User: I have a nanobody designed against a DUF5615 domain-containing protein from a Thermoproteota archaeon.

Target: MKVLTVGDLGIRGADDEEVLEAAAGLRVPLLSLDVKDFSRLHVSWLNGRMAHFGIILVSTKSLRILGPGGVAARVVEVLGWYRGQTGWVHYV

Starting nanobody: EVQLVESGGGLVQAGGSLRLSCVASGITLKDDILAWYRQPPGNERDWVATIVDDRSAEADSVKGRFTVSRDNAKNTLYLQMNSLEPEDTATYYCWDNDNRIWGQGTLVTVSS

Predicted starting complex, target first:
């Protein structure tokens, strides 16, 4: 099971929509800390009837509370829950 | 005290409608990312809908039937549920992502 992170593409200077397009092209979920921007893109895409393979959004508060290991465990659970589904968002 | 309180759940026949309310106290919902989730009996909480900047999107399973909205003057998030199906039976929760707080949940039961 694979997920694309914003860090994987953000170092290259890609904007948020380019990152989501890349994840959709690879048919994998996107994981991001940019909760507001990707929530906006999610809404825009669904209202434009465009598909992605899921977005997991982790707030900085959640990362602080759960730590990197806790976030990783939660992500694995969420990926299992939505396996094969499109057009979903899950907040951590 | 900070809390979210859902209401409006109950028993309804298939094809019916319900409007769920989520009233906030101690916080202001206006600029927050808000979501509805539902937990069917014996299952995990699944995403239902998100509202951000007064725009919204719903999960495919409820699209066209459910609408999320926010009334900032009443500090309330709504979920309008139409054309209800037995598969919509679940406890419905509102979530404020900015404050990381859940409501207590309101049970919706859809009978055939």
């Amino acid at each position: 099971m694979k997920v694309l992170t914003v860090g994987d593409l953000g170092i290259r200077g890609a904007d948020d929509e380019e990152v989501l397009e890349a994840a959709a092209g690879l048919r994998v979920p996107l994981l991001s800390l940019d909760v507001k921007d990707f929530s906006r893109l999610h809404v825009s895409w669904l209202n434009g009837r465009m598909a992605h393979f899921g977005i997991i959004l982790v707030s900085t508060k959640s990362l602080r509370i759960l730590g990197p290991g806790g976030v990783a465990a939660r992500v694995v659970e969420v990926l299992g829950w939505y396996r094969g589904q499109t057009g979903w968002v899950h907040y951590v | 005290e900070v809390q979210l309180v859902e209401s409006g759940g109950g028993l309804v026949q298939a094809g019916g409608s319900l409007r769920l309310s989520c009233v906030a106290s101690g916080i202001t919902l206006k600029d927050d990312i808000l979501a509805w989730y539902r937990q069917p009996p014996g299952n995990e909480r699944d995403w239902v809908a998100t509202i951000v900047d007064d725009r919204s999107a719903e999960a495919d399973s409820v699209k066209g039937r459910f609408t999320v909205s926010r009334d900032n003057a009443k500090n309330t998030l709504y979920l309008q549920m139409n054309s209800l199906e037995p598969e919509d039976t679940a406890t419905y929760y509102c979530w404020d992502n900015d404050n990381r707080i859940w409501g207590q949940g309101t049970l919706v039961t859809v009978s055939s």

How does it sit?

Advisor: Numbering sequentially along each chain, binder I33, T50, W95 and N97 gather around target Y91. CDR2 lies along the target's S39–N47 helix, framework Y37 and W47 meet its C-terminal strand, and CDR3 reaches target K61. All structures and binding effects here are computed, not measured, and may be mistaken.

User: Binder I33 in CDR1 touches target V35, K36 and Y91. Should the I33Q mutant bind worse than the start?

Advisor: Yes, far worse, by prediction. No reliable complex emerges; glutamine's longer, unbranched shape may fit poorly here.

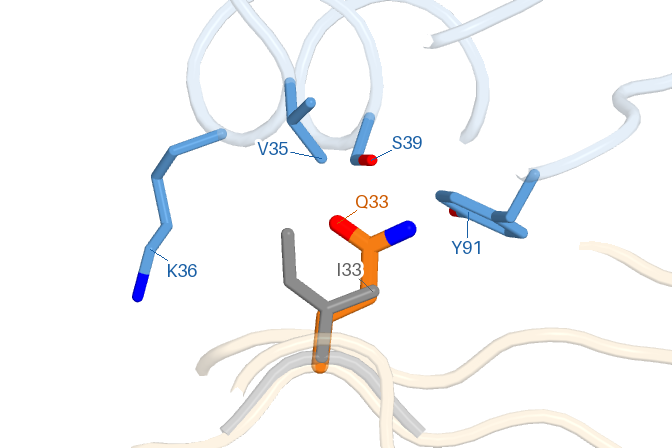
I33Q overlaid on the starting pose near target V35, K36 and Y91, with the old side chain gray, the new orange and target residues blue. Here and below, any dashes link polar atoms that lie close in one sampled model; only those that persist from model to model count as bonds in the text.

User: Would I33F tighten or loosen the predicted grip?

Advisor: Loosen it greatly. Its placement is uncertain, and the ring may be too bulky.

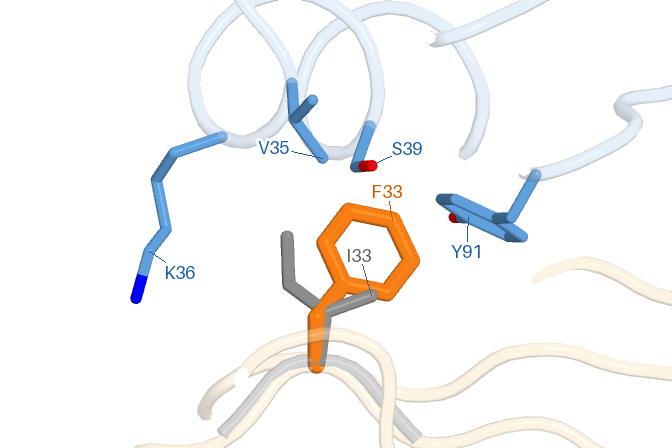
I33F overlaid on the starting pose near target V35, K36 and Y91.

User: How would you describe the impact of I33T?

Advisor: Negligible, as modelled. Threonine keeps target Y91 and hydrogen-bonds to K36, which also gains a salt bridge from binder D98. Like isoleucine, it branches at the beta carbon, which may be what matters.

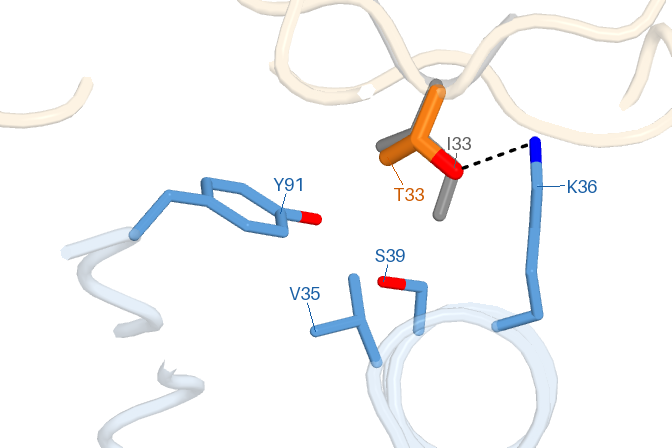
I33T beside target V35, K36 and Y91.

User: Binder N97 in CDR3 rests against target Y91. Should N97L bind worse?

Advisor: Yes, much worse, in the prediction. No binding mode is convincing. Leucine is similar in size, so the polar amide may be needed.

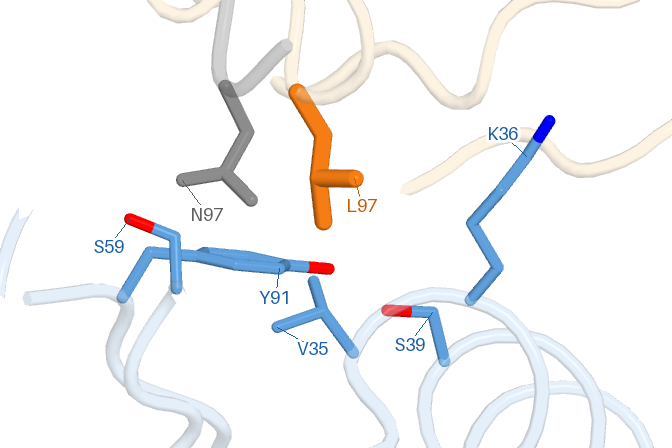
N97L near target K36, S59 and Y91.

User: Back at binder I33, beside target V35, K36 and Y91, would I33L strengthen or weaken the hold?

Advisor: It is predicted to weaken it sharply, leaving no dependable pose. Leucine merely moves the branch outward, suggesting that shape outweighs hydrophobicity.

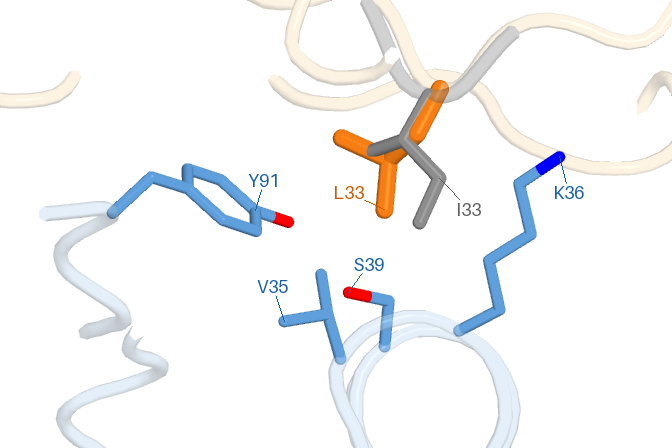
I33L beside target V35, K36 and Y91.

User: Binder D53 in CDR2 forms a salt bridge with target R40. What impact does D53Q have?

Advisor: A strongly negative one, computationally. The complex becomes uncertain, plausibly because neutral glutamine cannot balance the arginine's charge.

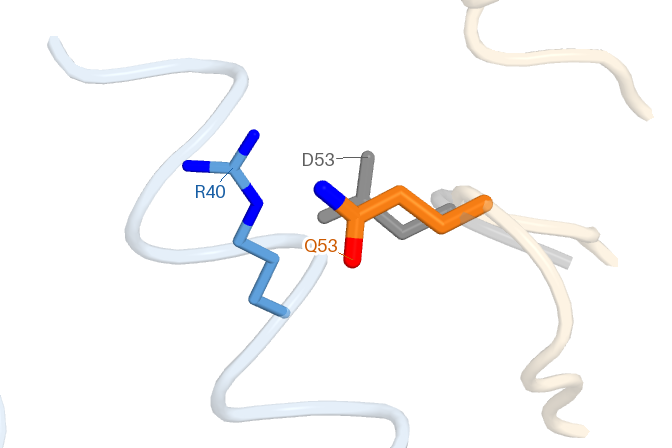
D53Q overlaid on the starting pose beside target R40.

User: Binder D98 in CDR3 hydrogen-bonds through its backbone to target K61. Is D98L expected to bind worse?

Advisor: Yes, far worse. The nanobody finds no clear placement. A branched, greasy group may sit badly near the charged target K36.

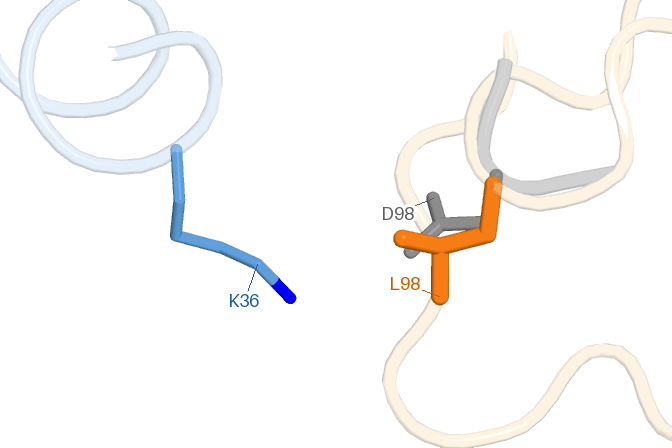
D98L overlaid on the starting pose beside target K36.

User: Would D98E tighten or loosen the grip?

Advisor: Tighten it, by prediction, so this mutant becomes the running best. E98 keeps the backbone bond and adds a salt bridge to target K36, probably thanks to its extra methylene's reach.

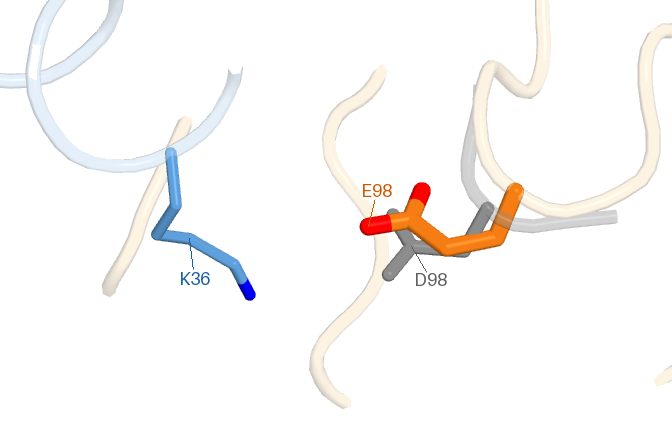
D98E beside target K36.

User: Binder A57 in CDR2 nestles against target V43 and L46. What is the effect of adding A57V?

Advisor: Negative, as modelled. Valine touches the same residues, so the contacts don't explain the loss, though space against the helix may be tight.

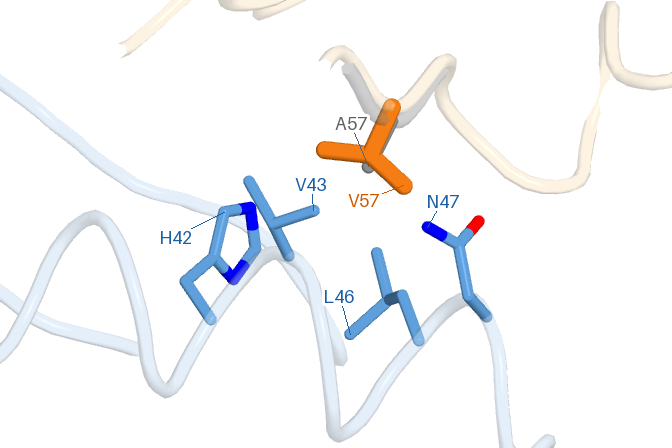
A57V near target H42, V43, L46 and N47.

User: Binder T50 in CDR2 leans on target Y91. Should T50A bind worse than the running best?

Advisor: Yes, the predicted loss is large. The nanobody adopts another pose, with A50 against target L26. Alanine is probably too small to support Y91.

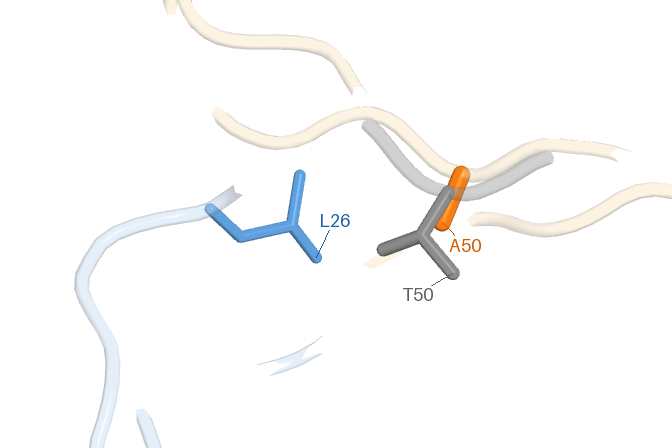
T50A near target L26, with the previous binder overlaid on the new pose.

User: Binder R100 in CDR3 touches target K61, S62 and I65, hydrogen-bonding to S62. Would R100K firm up or loosen the hold?

Advisor: The prediction is a looser hold. Lysine still touches target K61 but hydrogen-bonds to S59 and the V92 backbone. Binder A35 loses target Y91, and binder E98 loses its backbone bond, so the new arrangement may disturb its neighbors.

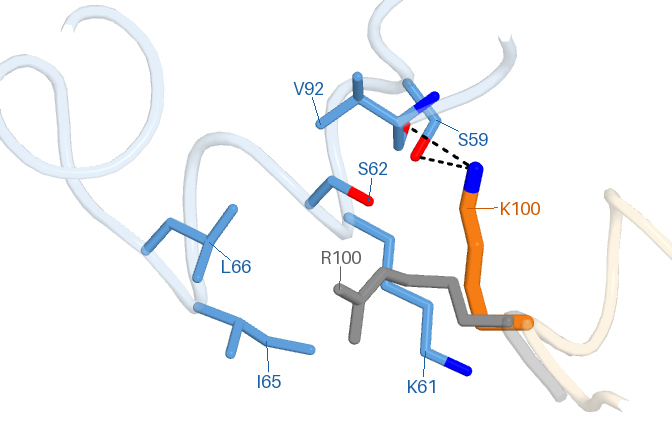
R100K near target S59, K61, S62 and V92.

User: Returning to binder T50, against target Y91, how would you describe the impact of T50V?

Advisor: Positive, in the model, and it joins D98E in the running best. Valine keeps the Y91 contact, although binder I33, A35 and V52 lose touch with target V35, Y91 and R40, respectively. Swapping hydroxyl for methyl preserves the shape and probably suits these largely nonpolar surroundings.

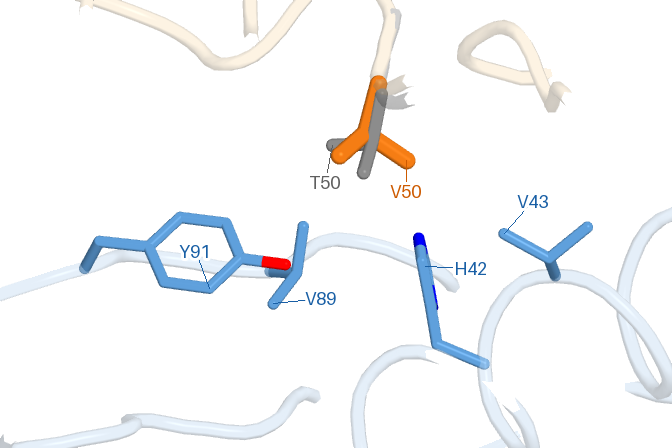
T50V among target H42, V43, V89 and Y91.

User: Binder R55 in CDR2 lies against target V43. Should R55N bind worse?

Advisor: No, it is predicted to bind about the same, and R55 stays. Asparagine only grazes V43, and binder E98 loses its salt bridge. Position 55 seems to contribute little, and that bridge may not wholly explain glutamate's advantage.

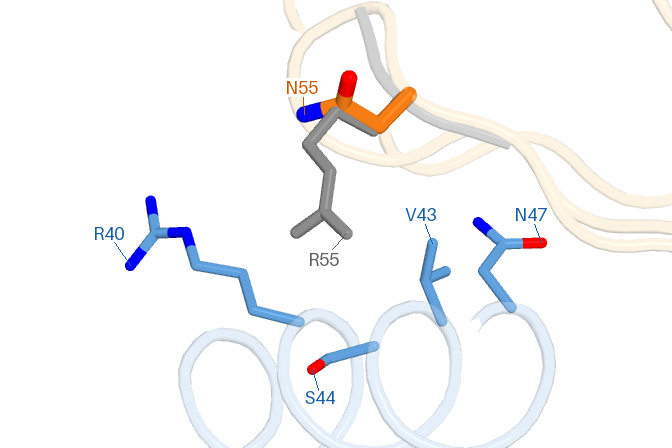
R55N near target R40, V43, S44 and N47.

User: Binder V52 in CDR2 meets target S39 and V43. Would V52H tighten or loosen the grip?

Advisor: Loosen it severely, by prediction. The binder shifts, putting H52 against target K2 and L26. The larger polar ring probably cannot fit against the helix.

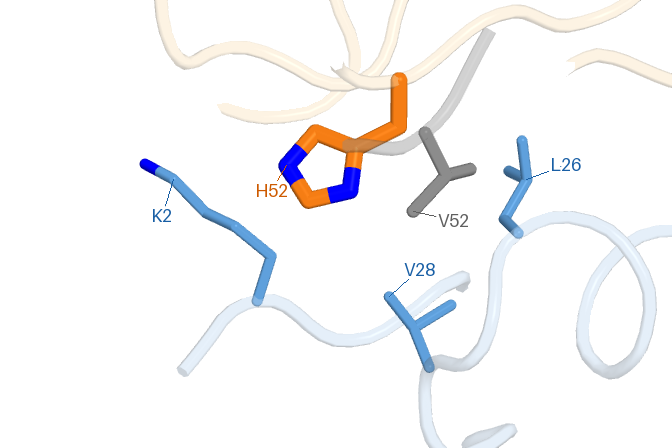
V52H near target K2, L26 and V28, with the previous binder overlaid on the new pose.

User: Binder I33 now touches target K36 and Y91. What does I33L do alongside D98E and T50V?

Advisor: Its computed effect is again strongly negative, with no trustworthy pose. The apparent need for beta branching persists.

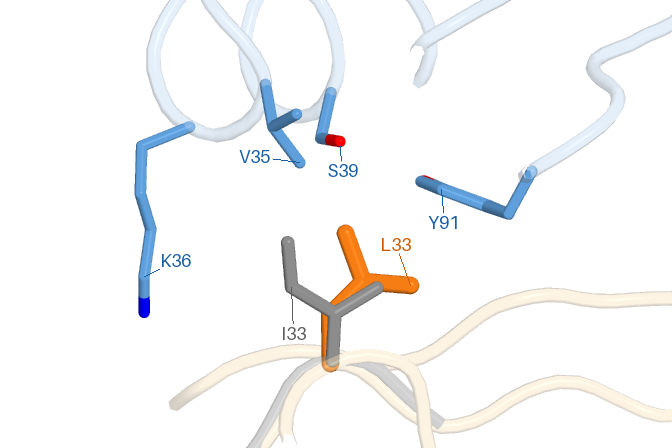
I33L overlaid on the running best's pose near target V35, K36 and Y91.

User: Binder R100 now contacts target K61 and hydrogen-bonds to S62. Should R100I bind worse?

Advisor: No, the prediction is about level, and R100 stays. Isoleucine touches only K61, suggesting that neither the positive charge nor the S62 bond is essential.

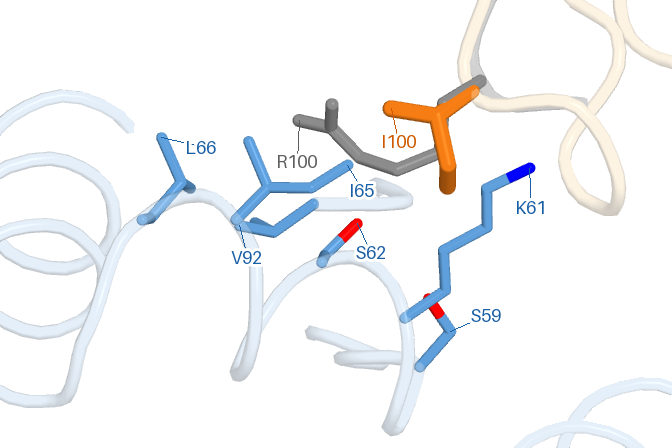
R100I near target S59, K61 and S62.

User: Binder E98 pairs with target K36 and bonds through its backbone to K61. Would E98Y strengthen or weaken binding?

Advisor: Weaken it, as modelled. The backbone bond survives and binder I33 regains target V35, but the salt bridge disappears. Losing the negative charge is a plausible cause.

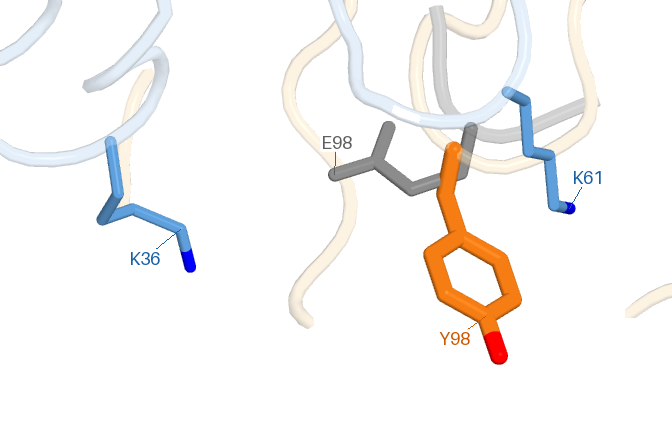
E98Y beside target K36 and K61.

User: Which design is best overall?

Advisor: The one carrying D98E and T50V, predicted to bind far better than the start, with a confidently modelled interface.

Final nanobody: EVQLVESGGGLVQAGGSLRLSCVASGITLKDDILAWYRQPPGNERDWVAVIVDDRSAEADSVKGRFTVSRDNAKNTLYLQMNSLEPEDTATYYCWDNENRIWGQGTLVTVSS

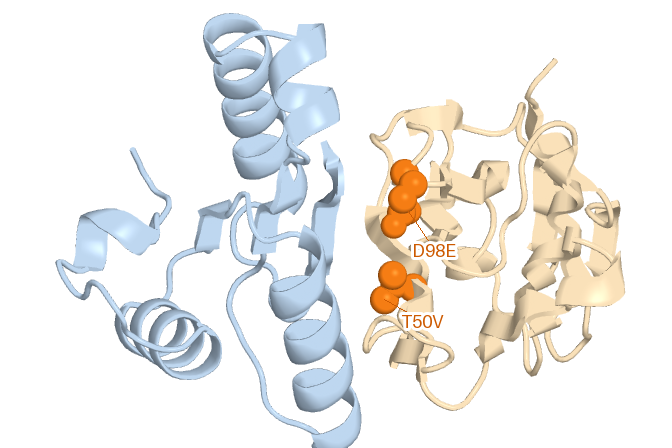
The final complex, target pale blue and binder pale orange, with the changed side chains as orange spheres.

User: What does this target want from a binder?

Advisor: The predictions favor close-fitting side chains around target Y91: beta-branched isoleucine or threonine at binder 33, valine at 50 and asparagine at 97. Against the helix, they favor compact V52 and A57. They also favor acids facing the target's positive charges, with D53 opposite R40 and E98 opposite K36. Binder Y37, W47 and W95 contact the C-terminal strand, but their importance is untested. Positions 55 and 100 allow some variation, although lysine at 100 fares worse.

The changes to avoid are glutamine, leucine or phenylalanine at 33, alanine at 50, leucine at 97, added bulk at 52 or 57, and loss of the acid at 53 or 98.